Side-chain requirements of a minibinder against a Rothia DUF4303 protein

The target was a DUF4303 domain-containing protein from Rothia, possibly a single domain of it: MLQKMVTEAVIHDFYGLQKLAGEKTIYGCALVTDSDFGSVFMSMNTVREAGDPTSYDWDIYSWEYTNGQLNNSKLPGVSKELWRLLDRSGDSLQDTVLPVFVQALKHLQQDVARTGCDTDTICFFITITDDDNAENIENMTARDINSGRTLNAFLTRP

The starting design was a 92-residue minibinder: MSVRHAVRFTIEHGGRRYTAIAHMRLNPETMEVDGIILSISDDDDPEGSMKVLKLANPPPPVEGFSPELLEAIKERVAEEAREFLEEQRAAA

Here is the predicted structure of the unmutated complex.
């Protein structure tokens, strides 16, 4: 049940942000959470024209788009459910929720590819804003989801 | 240069309770908050959801959240950020 809810929200909100971005080239899309996995939002960034991905900005706090810019965003409902589950658990949801986020981004990547978009130009990943292990999680999830030049640029980011 | 931090808190405003998670980018040299992405829910609204927004200066209008509430949240986040950064400085 959680998996379906998250996957549907992630796909819905990504296409919402893609529409908002118009003709710009999407190169990065992240699910961002806290160390307890009690919330989630989507951050996304673009460039005006595709170029050398080694020059891309991978700091999600600099990125232009979040699902909060969407009137009909679905991820806020996911955050409410995660918060409810966290309150009942009392411990971080990482072990149960991180795989759900990864699977959702894999489904998104596959769905985007099916529409004819070149997903080798987009790096999807998960990050955690208050965890010393965030870079490892970012790299591990990116490797699991993506392939191609943009993934390689992400993994070798400074 | 920049440091990431998240803080979770509740705030009461206008007789309602809100739960907030502020995701912050901080500058430890200037002791300033460079960016805030806020997840916020009205706890007294059973049909509400946890919305996300970037807190600008001034905050953008957000349906269901008064400007006064958003300013109070900004003040709380700035306080939490300063306390965290002072703790980090003392540890260095």
């Amino acid at each position: 049940m959680l998996q379906k809810m998250v996957t549907e929200a992630v796909i819905h909100d990504f296409y919402g942000l893609q529409k908002l971005a118009g003709e710009k080239t999407i190169y990065g899309c992240a699910l961002v959470t806290d160390s307890d996995f009690g919330s989630v939002f989507m951050s996304m960034n673009t460039v005006r024209e595709a170029g050398d991905p080694t020059s891309y900005d991978w700091d999600i706090y600099s990125w232009e788009y979040t699902n909060g810019q969407l009137n009909n965003s679905k991820l806020p409902g996911v955050s409410k459910e995660l918060w409810r589950l966290l309150d009942r658990s009392g411990d971080s949801l990482q072990d149960t929720v991180l795989p759900v986020f990864v699977q959702a981004l894999k489904h998104l990547q596959q769905d985007v590819a099916r529409t004819g978009c070149d997903t080798d130009t987009i790096c999807f990943f998960i990050t955690i804003t208050d965890d010393d292990n965030a870079e490892n999680i970012e790299n591990m999830t990116a490797r699991d989801i993506n392939s191609g030049r943009t993934l390689n640029a992400f993994l070798t980011r400074p | 240069m920049s440091v990431r931090h998240a803080v979770r808190f509740t705030i009461e405003h206008g007789g309602r309770r809100y739960t907030a998670i502020a995701h912050m980018r901080l500058n430890p040299e200037t002791m300033e908050v460079d960016g805030i992405i806020l997840s916020i829910s009205d706890d007294d609204d059973p049909e509400g959801s946890m919305k996300v927004l970037k807190l600008a200066n001034p905050p953008p209008p957000v349906e269901g959240f008064s400007p006064e509430l958003l300013e109070a949240i900004k003040e709380r986040v700035a306080e939490e950020a300063r306390e965290f950064l002072e703790e980090q400085r003392a540890a260095a």

The site comprised the target's aromatic F41, Y61 and W83, a loop carrying T129 and D130, and a helical stretch including P76, S79 and K80. The binder met it with four strands and a loop. All statements about binding below, like the structures behind them, came from computation rather than experiment. Each variant was made from, and compared with, the working design, meaning the best binder up to that point.

1. Together, A6->R, I21->H and V52->S were predicted to be strongly unfavorable for binding. Binder R6 gained a salt bridge to target D130, H21 still lay against target W83, and S52 exchanged packing on target N67 for backbone hydrogen bonds. Binder M50, however, lost its contact with target W83 and its backbone bond to P76. The new polar contacts may have been poor compensation for hydrophobic ones.

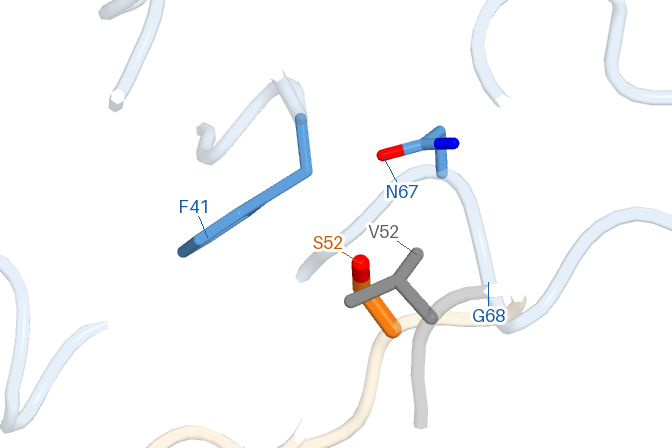
V52->S near target F41, N67 and G68, with the old side chain gray, the new one orange and target residues blue. Dashes in these pictures mark polar contacts in a single prediction; the discussion ignores those that don't recur across predictions.

2. What R4->V, G48->E and K54->D did was reduce predicted binding sharply. The variant could not be placed reliably on the target. Binder R4 had engaged target Y61, T127, T129 and E138, while G48 and K54 had hydrogen-bonded to target K80 and W63, respectively. A more negative binder plausibly suited this largely acidic site poorly.

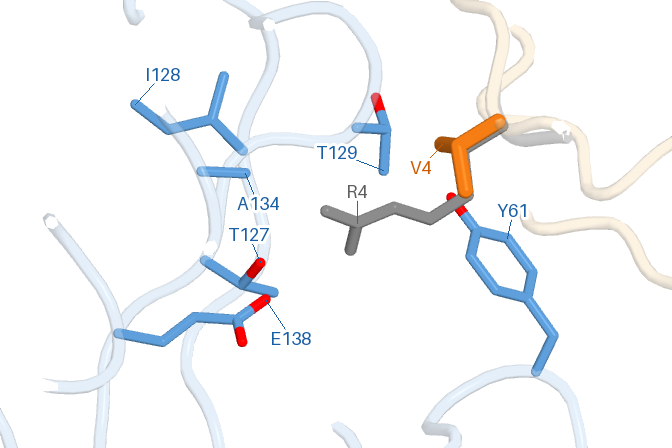
R4->V, laid onto the earlier design's pose, near target Y61, T127, T129 and E138.

3. With R8->E, H23->N and S39->P, the binder's modelled hold loosened greatly. Binder E8 lost the arginine's contacts with target D36 and W83, and N23 met target Y61 in place of T33, D34, F41 and T129. The pose shifted. Proline, lacking a backbone NH, may also have disturbed the third strand.

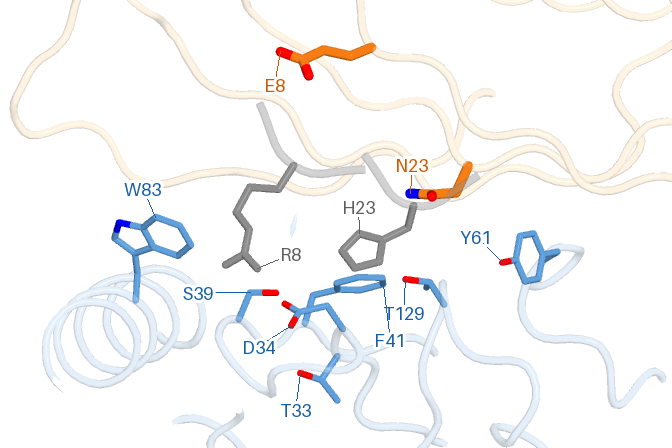
H23->N and R8->E near target D34, F41, Y61, W83 and T129.

4. M50->K was computed to be highly unfavorable for binding. The binder's methionine had rested on target S79 and W83, with a backbone bond to P76; with lysine, no dependable arrangement emerged. This single edit suggested that the patch tolerated charge poorly at this loop position.

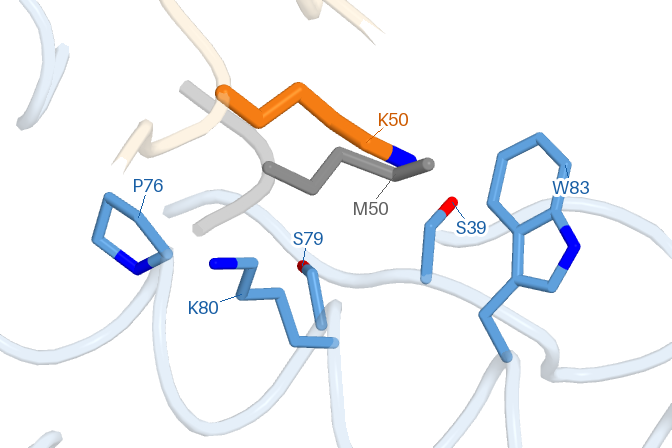
M50->K near target P76, S79, K80 and W83.

5. The predicted effect of R8->L, D45->Y and E47->D was to reduce binding. Binder L8 still touched target W83 but could not form the salt bridge to D36. Binder D47 gained one to target K80, yet the nearby S49 and M50 lost contacts with target P76, which may have offset it.

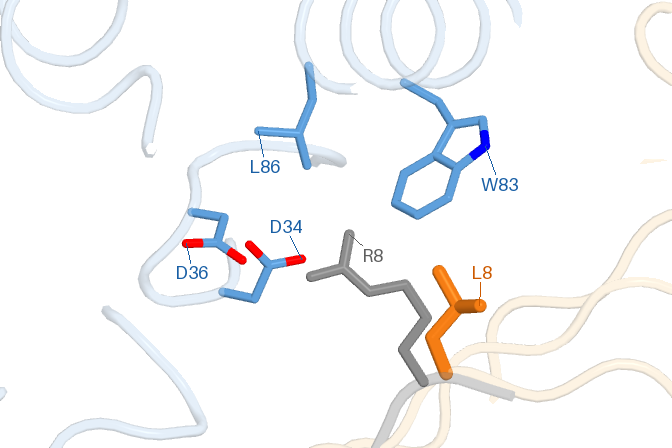
R8->L near target D34, D36, W83 and L86.

6. With I21->N, S39->W and G48->Y, the computed hold on the target weakened. Binder W39 settled against target S39 and F41, but N21 left target W83 and Y48 lost the backbone bond to target K80. The added aromatic packing apparently did not repay these losses.

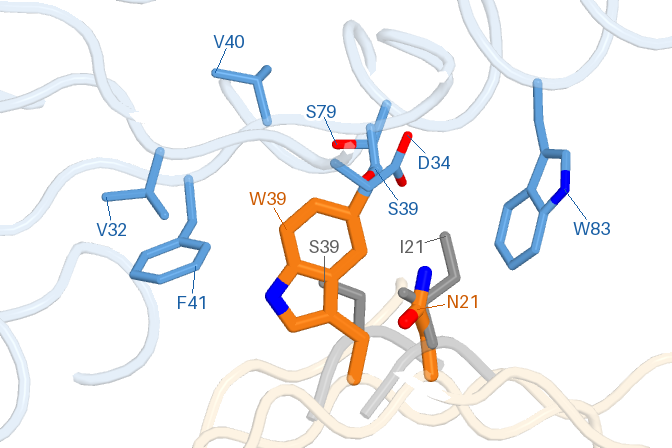
S39->W and I21->N near target D34, S39, F41 and W83.

7. A6->S, S41->L and M50->L were jointly favorable for predicted binding, and this variant became the working design. Binder S6 added a hydrogen bond to target T129, L50 preserved packing against target S79 and W83, and L41 made no lasting contact. Leucine seemed an acceptable nonpolar substitute for methionine, although no one edit could be credited.

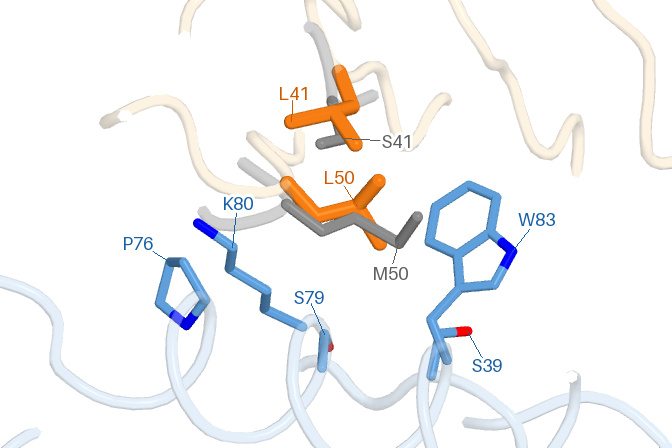
M50->L and S41->L near target P76, S79, K80 and W83.

8. What R8->Q did was lower the expected binding. Both side chains lay against target W83, so the contacts did not explain the loss. Arginine's positive charge may have better suited the indole ring and the nearby target aspartates.

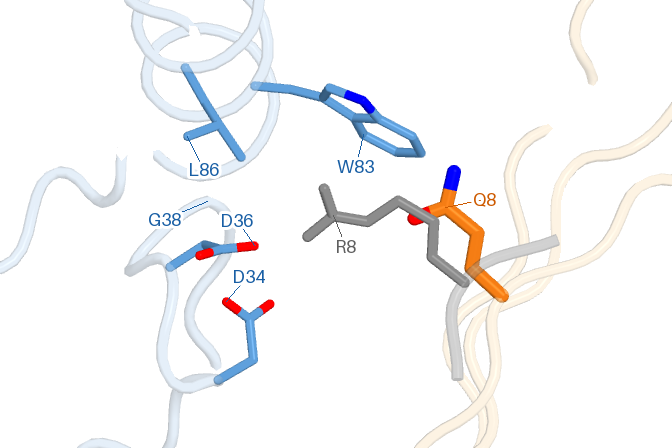
R8->Q near target D34, D36 and W83.

9. With P67->L, the modelled hold tightened, and the edit was carried forward. Neither residue made steady contact with the target. Position 67 lay in the binder's helix, so leucine may have helped indirectly by steadying the fold.

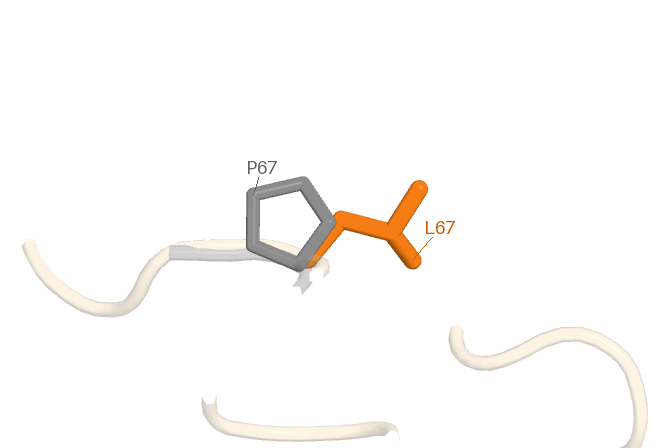
P67->L, with no target residue close enough to be drawn.

10. H5->G, I37->V and L41->D were predicted to be very unfavorable for binding. Binder G5 lost the backbone bond to target T129, and the shorter V37 no longer reached target F41 or Y61. Binder D41 did form a salt bridge with target K80, but a more flexible first strand and reduced hydrophobic cover may have outweighed it.

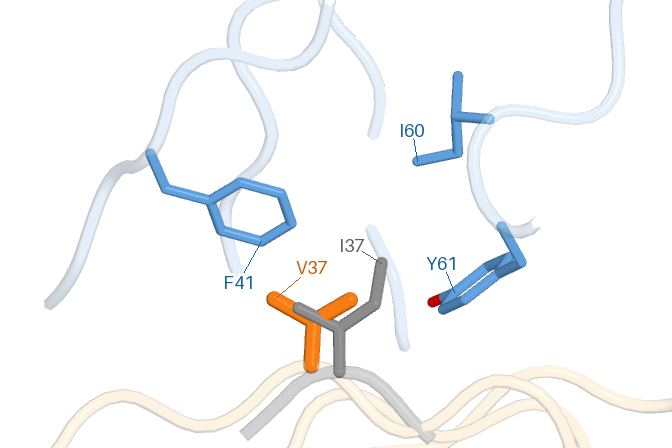
I37->V near target F41, I60 and Y61.

11. The effect of S39->E was to reduce computed binding. The binder's serine had only grazed target F41, whereas glutamate lay against it and hydrogen-bonded to target S39. These added contacts did not account for the decline, though holding a carboxylate beside an aromatic ring may have been costly.

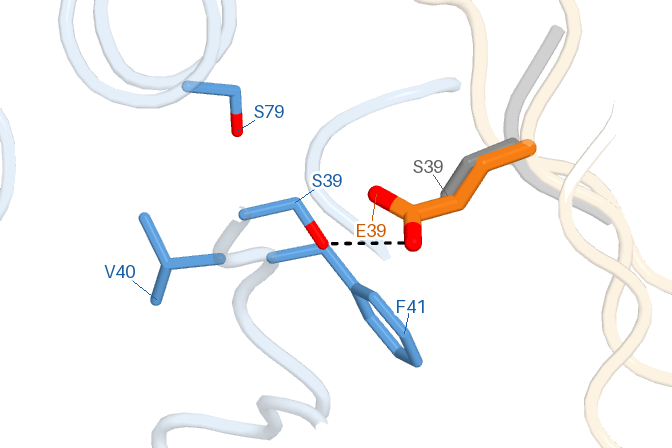
S39->E near target S39, V40, F41 and S79.

12. With H5->N, the predicted hold was essentially unchanged, and the working design stayed as it was. Asparagine kept the bond to target T129, which joined the two backbones and so did not directly involve the side chain.

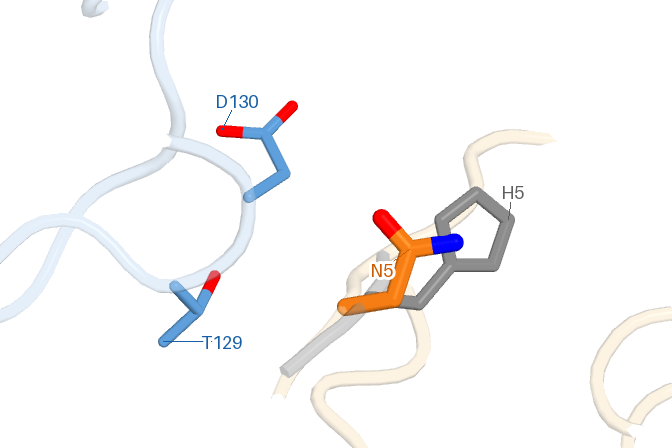
H5->N near target T129 and D130.

13. In combination, H5->N, I21->L and S39->E were favorable for modelled binding, and all three entered the working design. Binder N5 kept its backbone bond, L21 remained on target W83, and E39 now hydrogen-bonded to target S79 without lying against F41. Binder L41 and L50 gained packing on target K80 and P76, respectively. Since H5->N alone had been neutral and S39->E harmful, leucine may have let the glutamate find a better position, but I21->L was never tried alone.

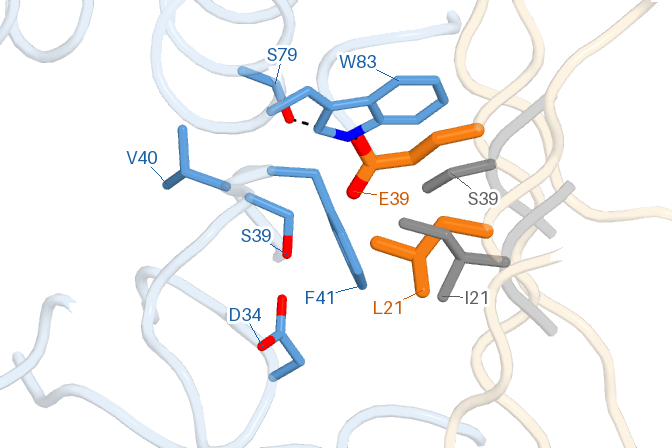
S39->E and I21->L near target F41, S79 and W83.

14. What N5->K, S6->T and L50->E did was cut predicted binding severely. Binder K5 lost the backbone bond to target T129, although T6 hydrogen-bonded to that residue. Binder E50 bonded to target S79 but gave up K80 and W83, again suggesting that charge was misplaced there. Binder R4 also lost its links to target T127 and E138.

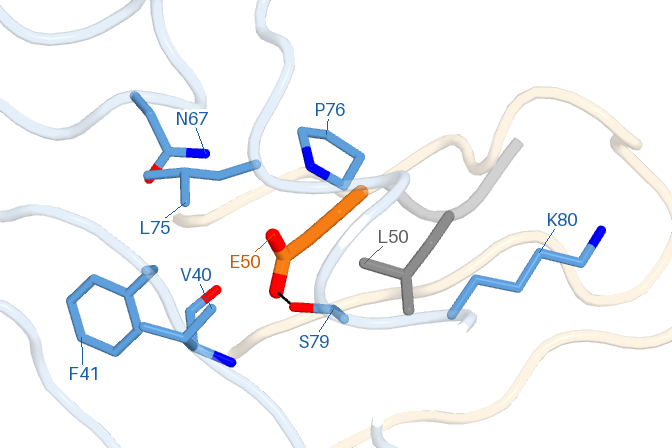
L50->E near target P76, S79 and K80.

15. With S6->T, E39->V and Q88->V, the expected hold became much looser. Binder T6 hydrogen-bonded to target T129 instead of D130, V39 traded the bond to target S79 for packing on F41, and helical position 88 remained out of contact. Binder R4 and N5 lost their bonds to target T127 and T129, perhaps because the branched threonine displaced the first strand.

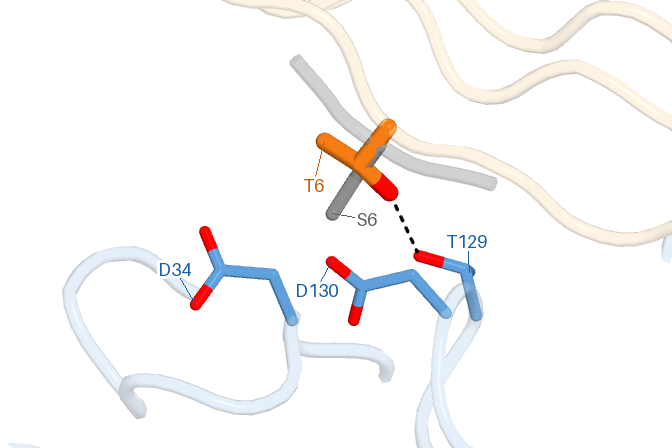
S6->T near target D34, T129 and D130.

16. S6->V, R25->Y and G35->F were computed to be markedly unfavorable for binding. Binder V6 lacked a hydroxyl for target D130. Binder Y25 and F35 both met target Y61, but the salt bridge to D59 disappeared, as did binder R4's bonds to target T127, I128 and E138. Extra packing seemingly could not replace this polar network.

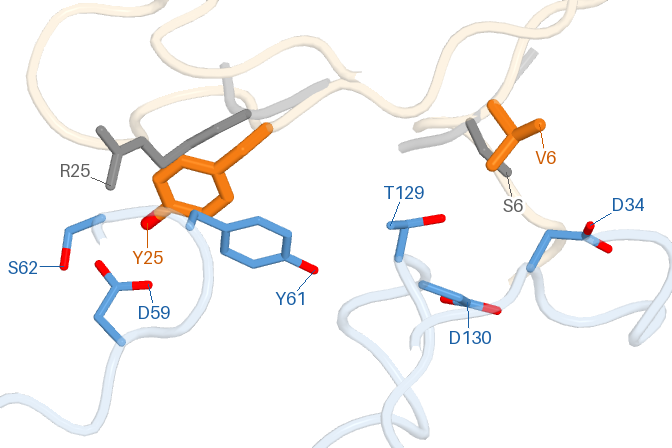
S6->V and R25->Y near target D34, D59, Y61, T129 and D130.

The best design overall was variant 13, which carried H5->N, A6->S, I21->L, S39->E, S41->L, M50->L and P67->L. It had a confidently modelled interface and was predicted to bind far better than the start.

Its sequence was: MSVRNSVRFTIEHGGRRYTALAHMRLNPETMEVDGIILEILDDDDPEGSLKVLKLANPPPPVEGFSLELLEAIKERVAEEAREFLEEQRAAA

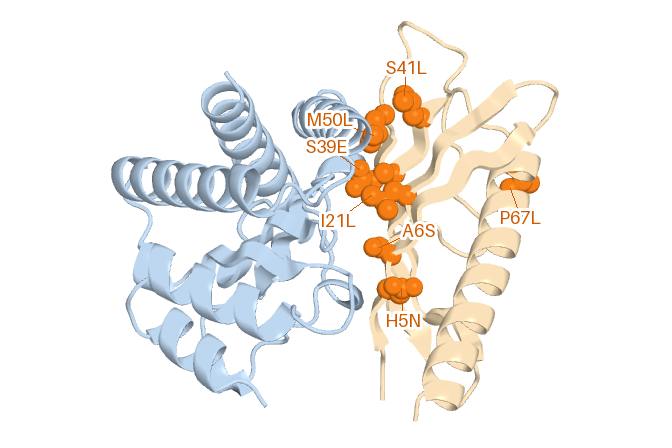
The final complex, with the target pale blue, the binder pale orange and side chains differing from the start as orange spheres.

The predictions favored nonpolar cover for the target's aromatic residues. Binder L21, L41 and L50 gathered on target W83 alongside R8 and T19, while binder H23, I37 and V52 covered target F41, with I37 also reaching target Y61. Polar contacts completed the interface: binder R4 and R25 paired with target E138 and D59, the backbone at position 5 bonded to target T129, and a small serine at 6 reached target D130. Glutamate at binder position 39 was favored only alongside N5 and L21, where it met target S79. Away from the interface, leucine was preferred to proline at binder position 67.

Single edits argued against lysine at binder position 50 and glutamine at 8. Combined edits, less conclusively, argued against larger side chains at 6, polar ones at 21, a shorter one at 37, and removal of the binder's R4, H23 or R25. New contacts were generally not favored when they came at the cost of the existing packing or the first strand's bonds.